The target was phospholipase D from a candidate division KSB1 bacterium: MKAIEPTYNWQTAIVDPIVGSSFFDKAAHMIDNARESISICIFTARYYRGQSRNPINSLFNALRRAANRGVDVRILLNQNFSDSQADLHNRFITQYFKAKNFQAAMGGKSTRIHAKLILIDNHITIIGSHNYSARAHKTNFESSVIIKSPEITLFFINEFERLWKSRMLIPGKVTQ

The starting design was a 71-residue minibinder: FKEVVEKLAKTTDPAERRAIIVDGFEYVDQLLKEFDKGNYDDENVKFKNAQFAILSSMIDILMKALDEVDS

A model of the two together, with the target as the first chain:
Amino acid sequence: MKAIEPTYNWQTAIVDPIVGSSFFDKAAHMIDNARESISICIFTARYYRGQSRNPINSLFNALRRAANRGVDVRILLNQNFSDSQADLHNRFITQYFKAKNFQAAMGGKSTRIHAKLILIDNHITIIGSHNYSARAHKTNFESSVIIKSPEITLFFINEFERLWKSRMLIPGKVTQ
Amino acid sequence: FKEVVEKLAKTTDPAERRAIIVDGFEYVDQLLKEFDKGNYDDENVKFKNAQFAILSSMIDILMKALDEVDS
């Protein structure tokens, strides 16, 4: 049986490759330059309160500054971990950011969100392997790319909007 | 943590309630750090499960209070 030849939608783009710890500073810088919107899918995220120089906190502080400028910031976090401790942390950080006036939500029960995706101003995509954790910053080999392309970014925005529509909307309880 | 719940019961101003809720989440953050450091072997599974349930309940209480402020 011969494989069906895939159809490609090739795009040109300006790109910046990222390996390792430089991700958080570069992502924070792109977020600080955002003017209209930021949409994030993330599998796991942690906030390291009391570590003012932690680069992961720099990412979240940049998101707060963007929201304060009036940028539409939405963060969608994975639900349905096999590890209940990871689920506890994502529930905590989701609600903590809601308390800080971010638009943060857990994803729907039917789809595991394993993506690590930042979409800025309908033309910047940051995509790769980086979760927002100390392991991604210091321990793991992680790679990502920043892509400047309206076409690529709008493609992922359409996918984000579907996931956002199916987000968990029941406050006060997280079903197993 | 009971102090957070008691303050919420006495407070009606939405901005003051939100500040109390943020304080509550900051307290939970400290407990999560200690929970992450804990060594839980088979002999301590019951204790770990109790700590997890307490943390989950605290988060649920704060989530409900936050929804009330935002409604």
């Amino acid at each position: 049986m011969k494989a069906i030849e895939p159809t490609y939608n090739w795009q040109t783009a300006i790109v910046d490759p990222i390996v390792g710890s430089s991700f958080f500073d570069k992502a924070a810088h792109m977020i600080d330059n955002a003017r209209e919107s930021i949409s994030i899918c993330i599998f796991t995220a942690r906030y390291y309160r009391g570590q003012s120089r932690n680069p992961i906190n720099s990412l979240f502080n940049a998101l707060r500054r963007a929201a304060n400028r009036g940028v539409d910031v939405r963060i969608l976090l994975n639900q349905n971990f096999s590890d209940s401790q990871a689920d506890l942390h994502n529930r905590f950080i989701t609600q903590y950011f809601k308390a800080k006036n971010f638009q943060a939500a857990m994803g729907g029960k039917s789809t595991r969100i394993h993506a690590k995706l930042i979409l800025i101003d309908n033309h910047i995509t940051i995509i790769g392997s980086h979760n927002y954790s100390a392991r991604a910053h210091k321990t793991n080999f992680e790679s990502s790319v920043i892509i400047k392309s309206p076409e690529i970014t709008l493609f992922f925005i359409n996918e984000f909007e579907r996931l956002w529509k199916s987000r968990m909307l029941i406050p006060g309880k997280v079903t197993q | 943590f009971k102090e957070v719940v008691e303050k919420l019961a006495k407070t009606t101003d939405p901005a003051e309630r939100r500040a109390i809720i943020v304080d509550g989440f900051e307290y939970v953050d400290q407990l999560l750090k200690e929970f992450d450091k804990g060594n839980y072997d088979d002999e301590n599974v019951k204790f770990k499960n109790a700590q997890f349930a307490i943390l989950s309940s605290m988060i649920d209480i704060l989530m409900k209070a936050l929804d009330e402020v935002d409604s």

The site centred on a helical stretch of the target, where L88, F92, Y96 and A99 offered a hydrophobic surface among polar neighbours such as Q85, H89, R91 and Q95. A nearby target loop supplied R46 and R49. The binder covered the helix with V22, F25, V28 and L32 from its second helix and F52, L55, I59, M63 and L66 from its third. Binder E26 and D29 formed salt bridges with target R49, binder D36 with target R46, and binder D60 with target R91.

All structures and changes in binding described here were predicted, not measured. Each candidate carried a few swaps and was compared with its parent, the best design up to that point.

The I21M/D67E candidate's predicted grip on the target was far looser than the starting design's. Binder I21 had only grazed target A99, and binder D67 had only grazed target P171. Methionine traded a branched side chain for a longer, flexible one, and glutamate extended the acid by a carbon. The candidate could not be placed reliably on the target, and such marginal contacts did not explain so large a loss.

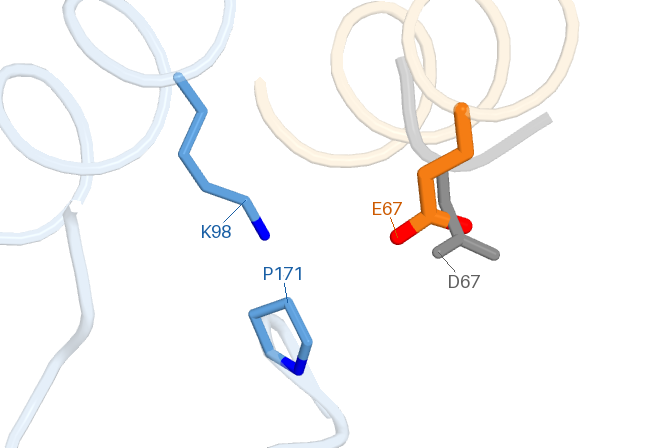
Binder swap D67E near target K98 and P171, with the old side chain in gray, the new one in orange and target residues in blue. In every panel, a dashed line is a polar contact in that particular model; the description keeps to bonds found in a majority of the models.

D29A/M63R was compared with the starting design, and its computed binding was far better. On the second helix, A29 gave up the aspartate's salt bridge to target R49 but still packed against target R49 and F92, and now met target Y47 too. On the third helix, R63 kept the methionine's contact with target Q95 and reached target P171. Binder Q30 came to rest against target R49, while the bridge from binder D60 to target R91 disappeared. A small nonpolar residue may have suited the aromatic surroundings of position 29 better than a carboxylate, though neither swap was tested alone. This candidate became the parent.

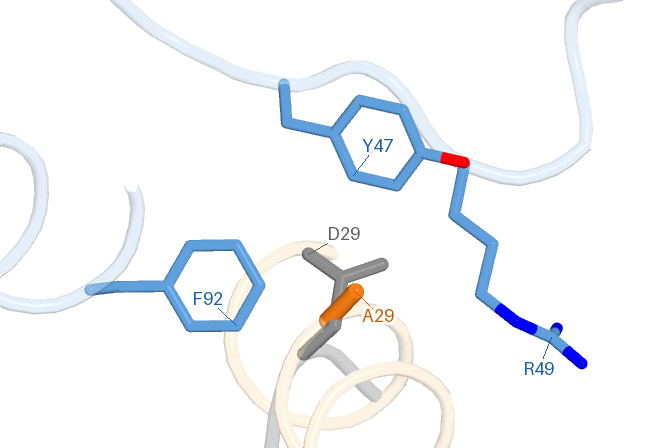
Binder swap D29A with target Y47, R49 and F92.

With N44D/D70N/S71Q present, the binder's hold was expected to loosen sharply. Position 44 lay in a binder loop and positions 70 and 71 at the C-terminus, and none touched the target consistently before or after. Binder R18 lost its hydrogen bond to the backbone of target K98, but the contacts gave no clear reason for the size of the drop.

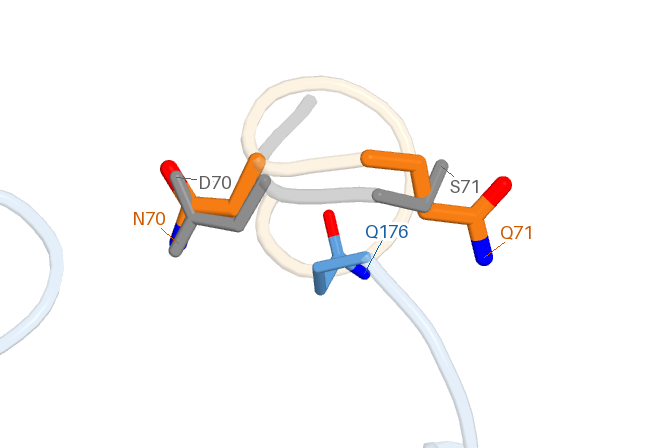
Binder swaps D70N/S71Q with target Q176.

F25L/E26I made the binder stick much less tightly in the prediction, and no dependable pose emerged. In the parent, F25 lay against target F92, Q95, Y96 and A99, while E26 formed a salt bridge with target R49 and a hydrogen bond with target Y96. Leucine offered less surface than the ring, and the isoleucine side chain could make neither polar interaction, so either swap could have been responsible.

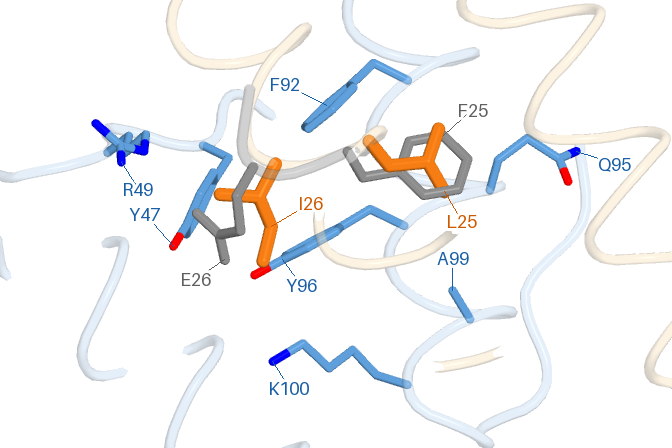
Binder swaps F25L/E26I laid onto the parent's pose, with target residues including R49, F92, Y96 and A99.

The modelled grip of F25M/F52I/L66F was far weaker than the parent's. Besides removing the ring at 25, it altered both ends of the third helix's contact surface, where F52 had met target S84 and L88, and L66 had met target K98 and A99. Lost aromatic packing or crowding at 66 were plausible causes, but there was no trustworthy pose to check them against.

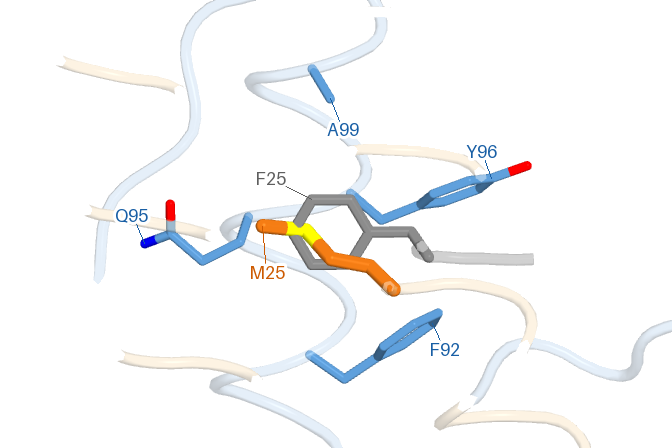
Binder swap F25M laid onto the parent's pose, with target F92, Q95, Y96 and A99.

Set against the parent, L32M/K64A was predicted to bind worse. M32, on the second helix, touched target L88, H89 and F92 just as leucine had, and binder position 64 made no lasting contact as either residue. Binder D60 even regained its salt bridge with target R91. The contacts did not account for the decline.

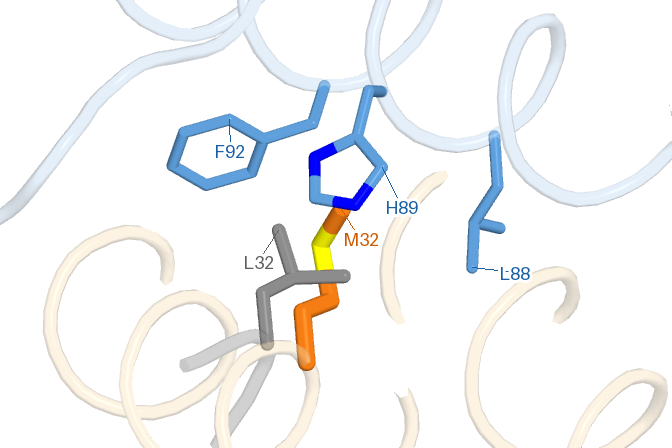
Binder swap L32M with target L88, H89 and F92.

Once F52T/I59F was introduced, the computed hold slackened greatly and the binder's placement became uncertain. Both third-helix residues had rested on target L88, with F52 also reaching target S84 and I59 reaching target F92. The small, polar threonine may have left hydrophobic surface uncovered, and phenylalanine may have been too bulky for the space that isoleucine filled.

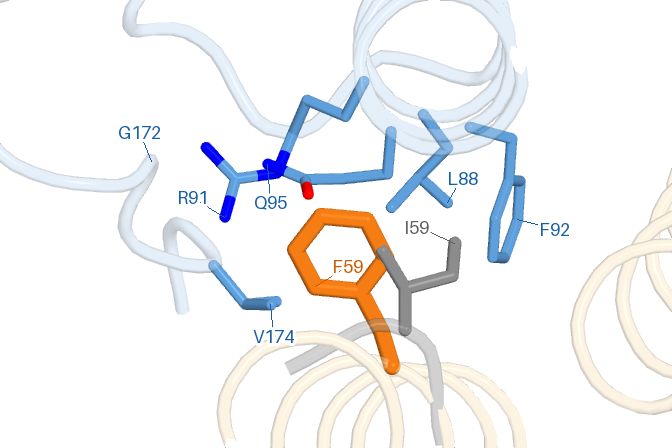
Binder swap I59F with target residues including L88, R91, F92 and Q95.

Put simply, I21V/F25N made the modelled binder stick far less tightly. It adopted a different pose, in which neither V21 nor N25 kept in steady touch with the target. A short amide was probably a poor substitute for a ring lying against target F92 and Y96. Every candidate that had replaced binder F25 had fared badly, although each also carried other swaps.

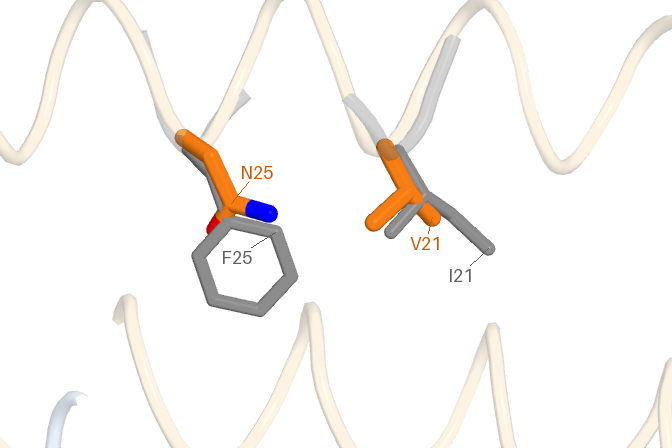
Binder swaps I21V/F25N, with the parent laid onto the new pose and no target residue close enough to draw.

The A29S/L31K/R63M candidate's predicted grip was much looser, with no convincing pose. Serine put a hydroxyl where A29 had nestled against target Y47, R49 and F92, and methionine replaced the arginine that had reached target P171. Binder L31 had no regular target contact, so a lysine there might have disturbed the binder's own packing instead. These effects could not be separated.

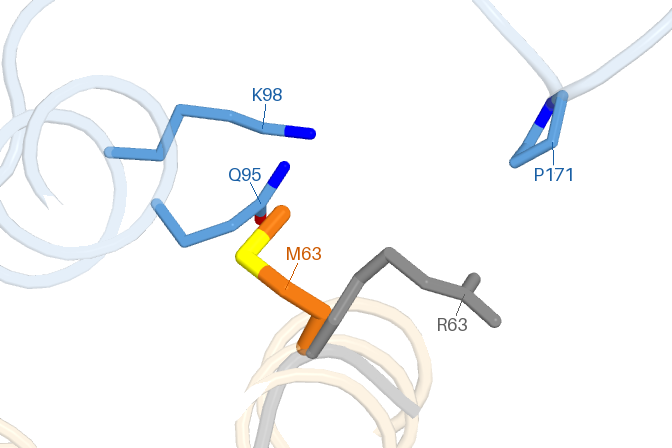
Binder swap R63M laid onto the parent's pose, with target Q95, K98 and P171.

F35H/I59W/R63H was weighed against the parent, and its predicted binding was far worse. Binder F35 had packed against target Q85 and L88, binder I59 against target L88 and F92, and binder R63 against target Q95 and P171. The new complex was too uncertain to read contacts from. As with I59F, a large ring at 59 might have crowded the target helix, though either histidine could also have contributed.

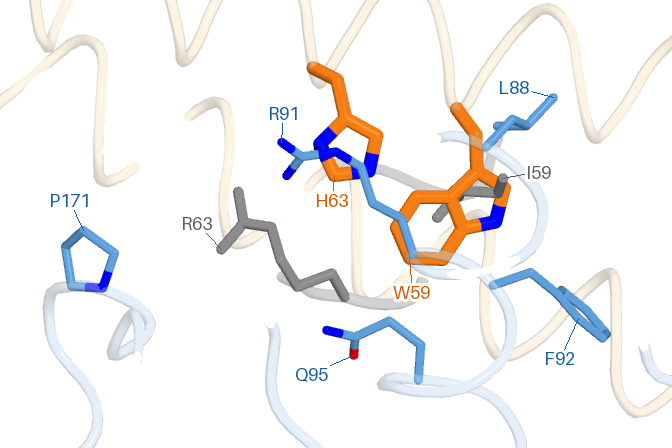
Binder swaps I59W/R63H with target L88, R91, F92, Q95 and P171.

With R18F/E26W/V28Y in the second helix, the hold was computed to weaken greatly, and no reliable placement was found. Binder R18 had hydrogen-bonded to target N101 and to the backbone of target K98 and A99, which a phenylalanine side chain could not do. Tryptophan removed the charge paired with target R49, and tyrosine added bulk where V28 had met target F92. Lost polar bonds and crowding were both plausible causes.

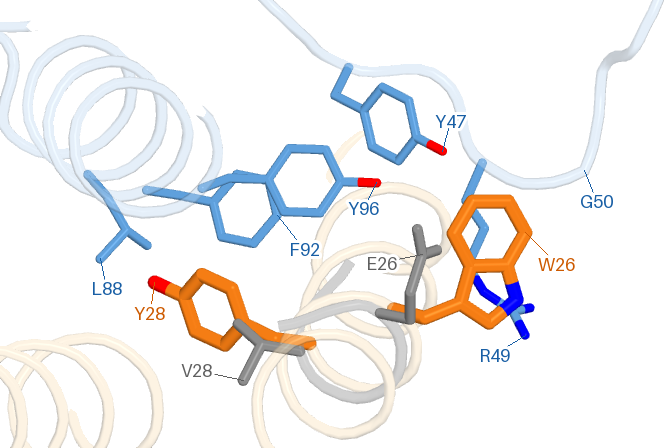
Binder swaps E26W/V28Y laid onto the parent's pose, with target residues including Y47, R49, F92 and Y96.

L32M/D42N/N49P made the binder stick more tightly in the prediction. M32 kept the contact with target F92 but lost target L88 and H89. In the binder's loop, N42 made a backbone hydrogen bond to target R46, where aspartate had made no stable contact. Nearby, binder Y40 gained packing against target Y48, and binder D41 met target A134 and formed a salt bridge with target K138. Binder D36, meanwhile, lost its hydrogen bonds to target Q85 and H89.

Binder position 49, at the start of the third helix, had no steady contact either way, but proline there may have helped shape the preceding loop. Since L32M had also appeared in a losing candidate, the newly engaged loop seemed the likelier source of the gain, though no swap was isolated. All three were carried forward in the new parent.

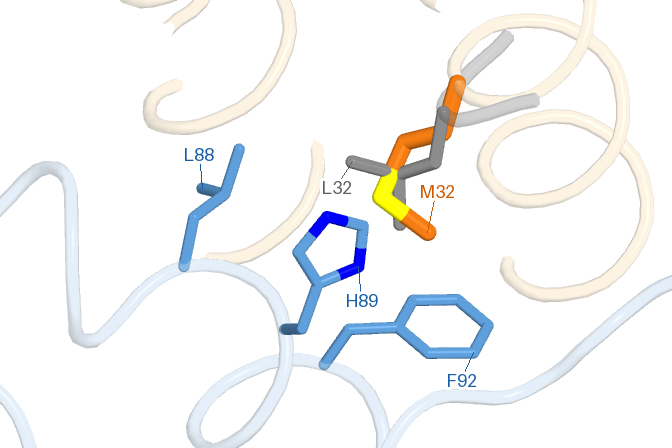
Binder swap L32M in this candidate, beside target L88, H89 and F92.

The K33Q/N44D candidate's modelled grip was about as tight as the new parent's. K33, on the second helix, had only brushed target R49, whereas glutamine packed against it and hydrogen-bonded to its backbone. Binder position 44 stayed out of steady contact, and the bridge from binder D41 to target K138 was lost. Gains and losses may have cancelled, and the parent was retained.

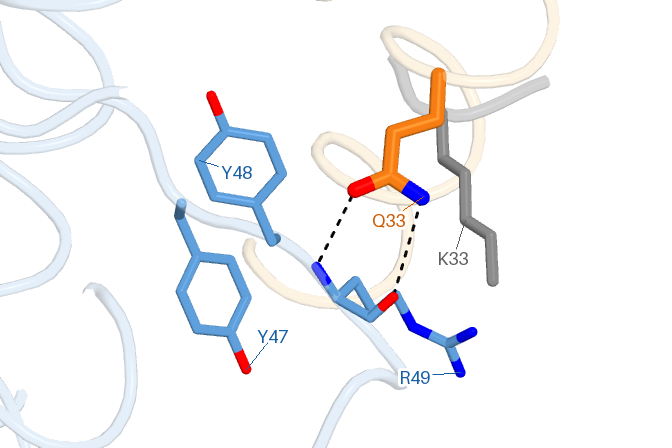
Binder swap K33Q with target Y47, Y48 and R49.

Compared with the parent, K37G/K48S/S71Q was predicted to bind about equally well and was not adopted. None of these binder loop positions had made persistent target contact, and afterwards only S48 lightly touched target Q85, which fitted the lack of effect. N44D and S71Q had now each appeared in a neutral candidate, casting suspicion on their earlier companion D70N, although the parent had changed in between.

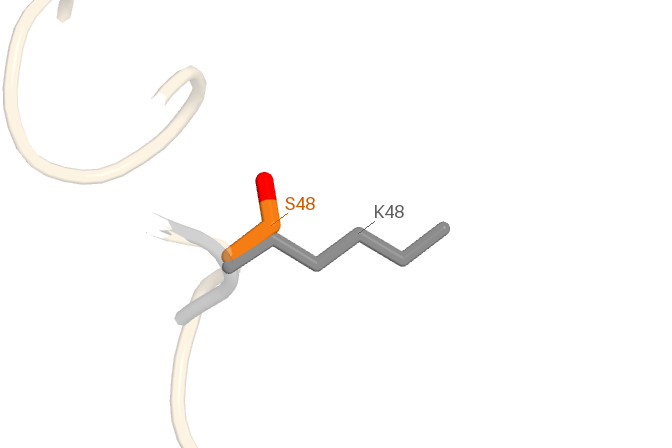
Binder swap K48S, with no target residue near enough to draw.

With K33Q/D36T present, the hold was expected to stay much the same. Q33 again packed against target R49 and bonded to its backbone. Binder D36 had no stable target contact in this parent, and threonine made none either. The bridge from binder D41 to target K138 and the hydrogen bond from binder E43 to target S133 both disappeared, suggesting that neither was indispensable. The parent stayed.

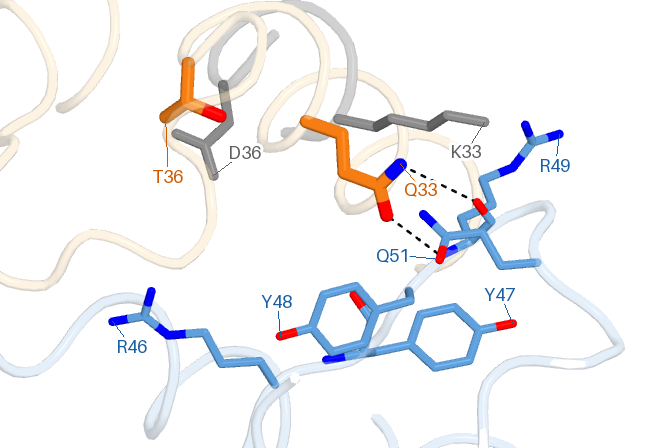
Binder swaps K33Q/D36T with target R46, Y47, Y48, R49 and Q51.

N42D/R63Y left the modelled binder sticking far less tightly. D42 exchanged the backbone hydrogen bond to target R46 for a hydrogen bond to target S133 and packing against target R135. Y63 kept target Q95, added target I170 and P171, and bonded to the backbone of target L169. Wider contact thus did not mean better predicted binding. A shifted loop or the more negative charge might have been the cost, but the contacts did not settle it.

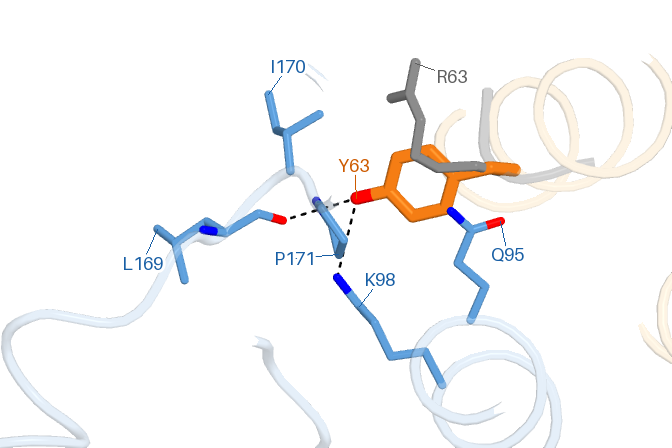
Binder swap R63Y with target Q95, K98, L169, I170 and P171.

The computed grip of Y40E/L66H was far looser than the parent's. In the binder's loop, Y40 had packed against target Y48 and hydrogen-bonded to the backbone of target Y47, whereas glutamate made only a backbone hydrogen bond to target R46. H66 still touched target K98 and A99, but binder R18 lost its bond to the target K98 backbone. Losing the loop's aromatic contact, or putting a more polar residue at 66, could have explained the result.

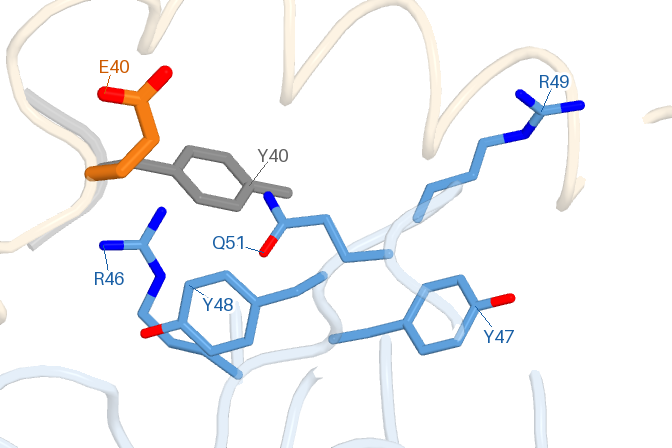
Binder swap Y40E with target R46, Y47, Y48, R49 and Q51.

N42S/K46H was set against the parent, and its predicted binding was roughly equivalent. S42 preserved the hydrogen bond to target R46, which ran through the binder's backbone and so apparently did not require asparagine. In the same loop, H46 kept the lysine's packing against target Q85 and added a hydrogen bond to target D83, without evident net benefit. Neither swap was kept.

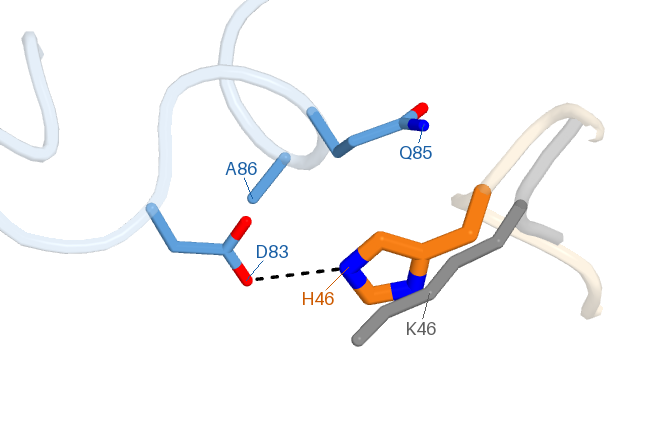
Binder swap K46H with target D83, Q85 and A86.

The best design overall carried D29A/L32M/D42N/N49P/M63R and was predicted to bind far better than the start, with a confidently modelled interface: FKEVVEKLAKTTDPAERRAIIVDGFEYVAQLMKEFDKGNYDNENVKFKPAQFAILSSMIDILRKALDEVDS

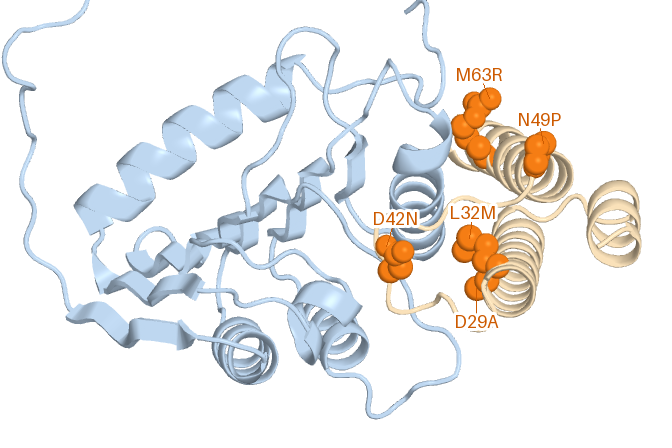
The whole final complex, with the target in pale blue, the binder in pale orange and side chains that differ from the start as orange spheres.

The predictions favored a binder that covered target L88, F92, Y96 and A99 with closely fitted hydrophobic side chains. In the best design these were phenylalanines at 25 and 52, aliphatic residues at 22, 28, 55, 59 and 66, methionine at 32, and a small alanine at 29 beside target Y47, R49 and F92. Around that core they favored long polar side chains: binder R18 bonding to the end of the target helix, binder E26 pairing with target R49, and binder R63 lying against target Q95. They also favored an engaged binder loop, with tyrosine at 40 against target Y48 and a neutral asparagine or serine at 42 whose backbone reached target R46.

Because swaps always came in groups, these preferences remained inferences. The swaps tried at binder positions 33, 36, 37, 46 and 48 were tolerated. The predictions went against candidates that removed the rings at 25, 40 or 52, put large aromatics at 28 or 59, or gave up the charged residues at 18, 26 or 63, and extra hydrogen bonds at the rim did not by themselves bring a predicted gain.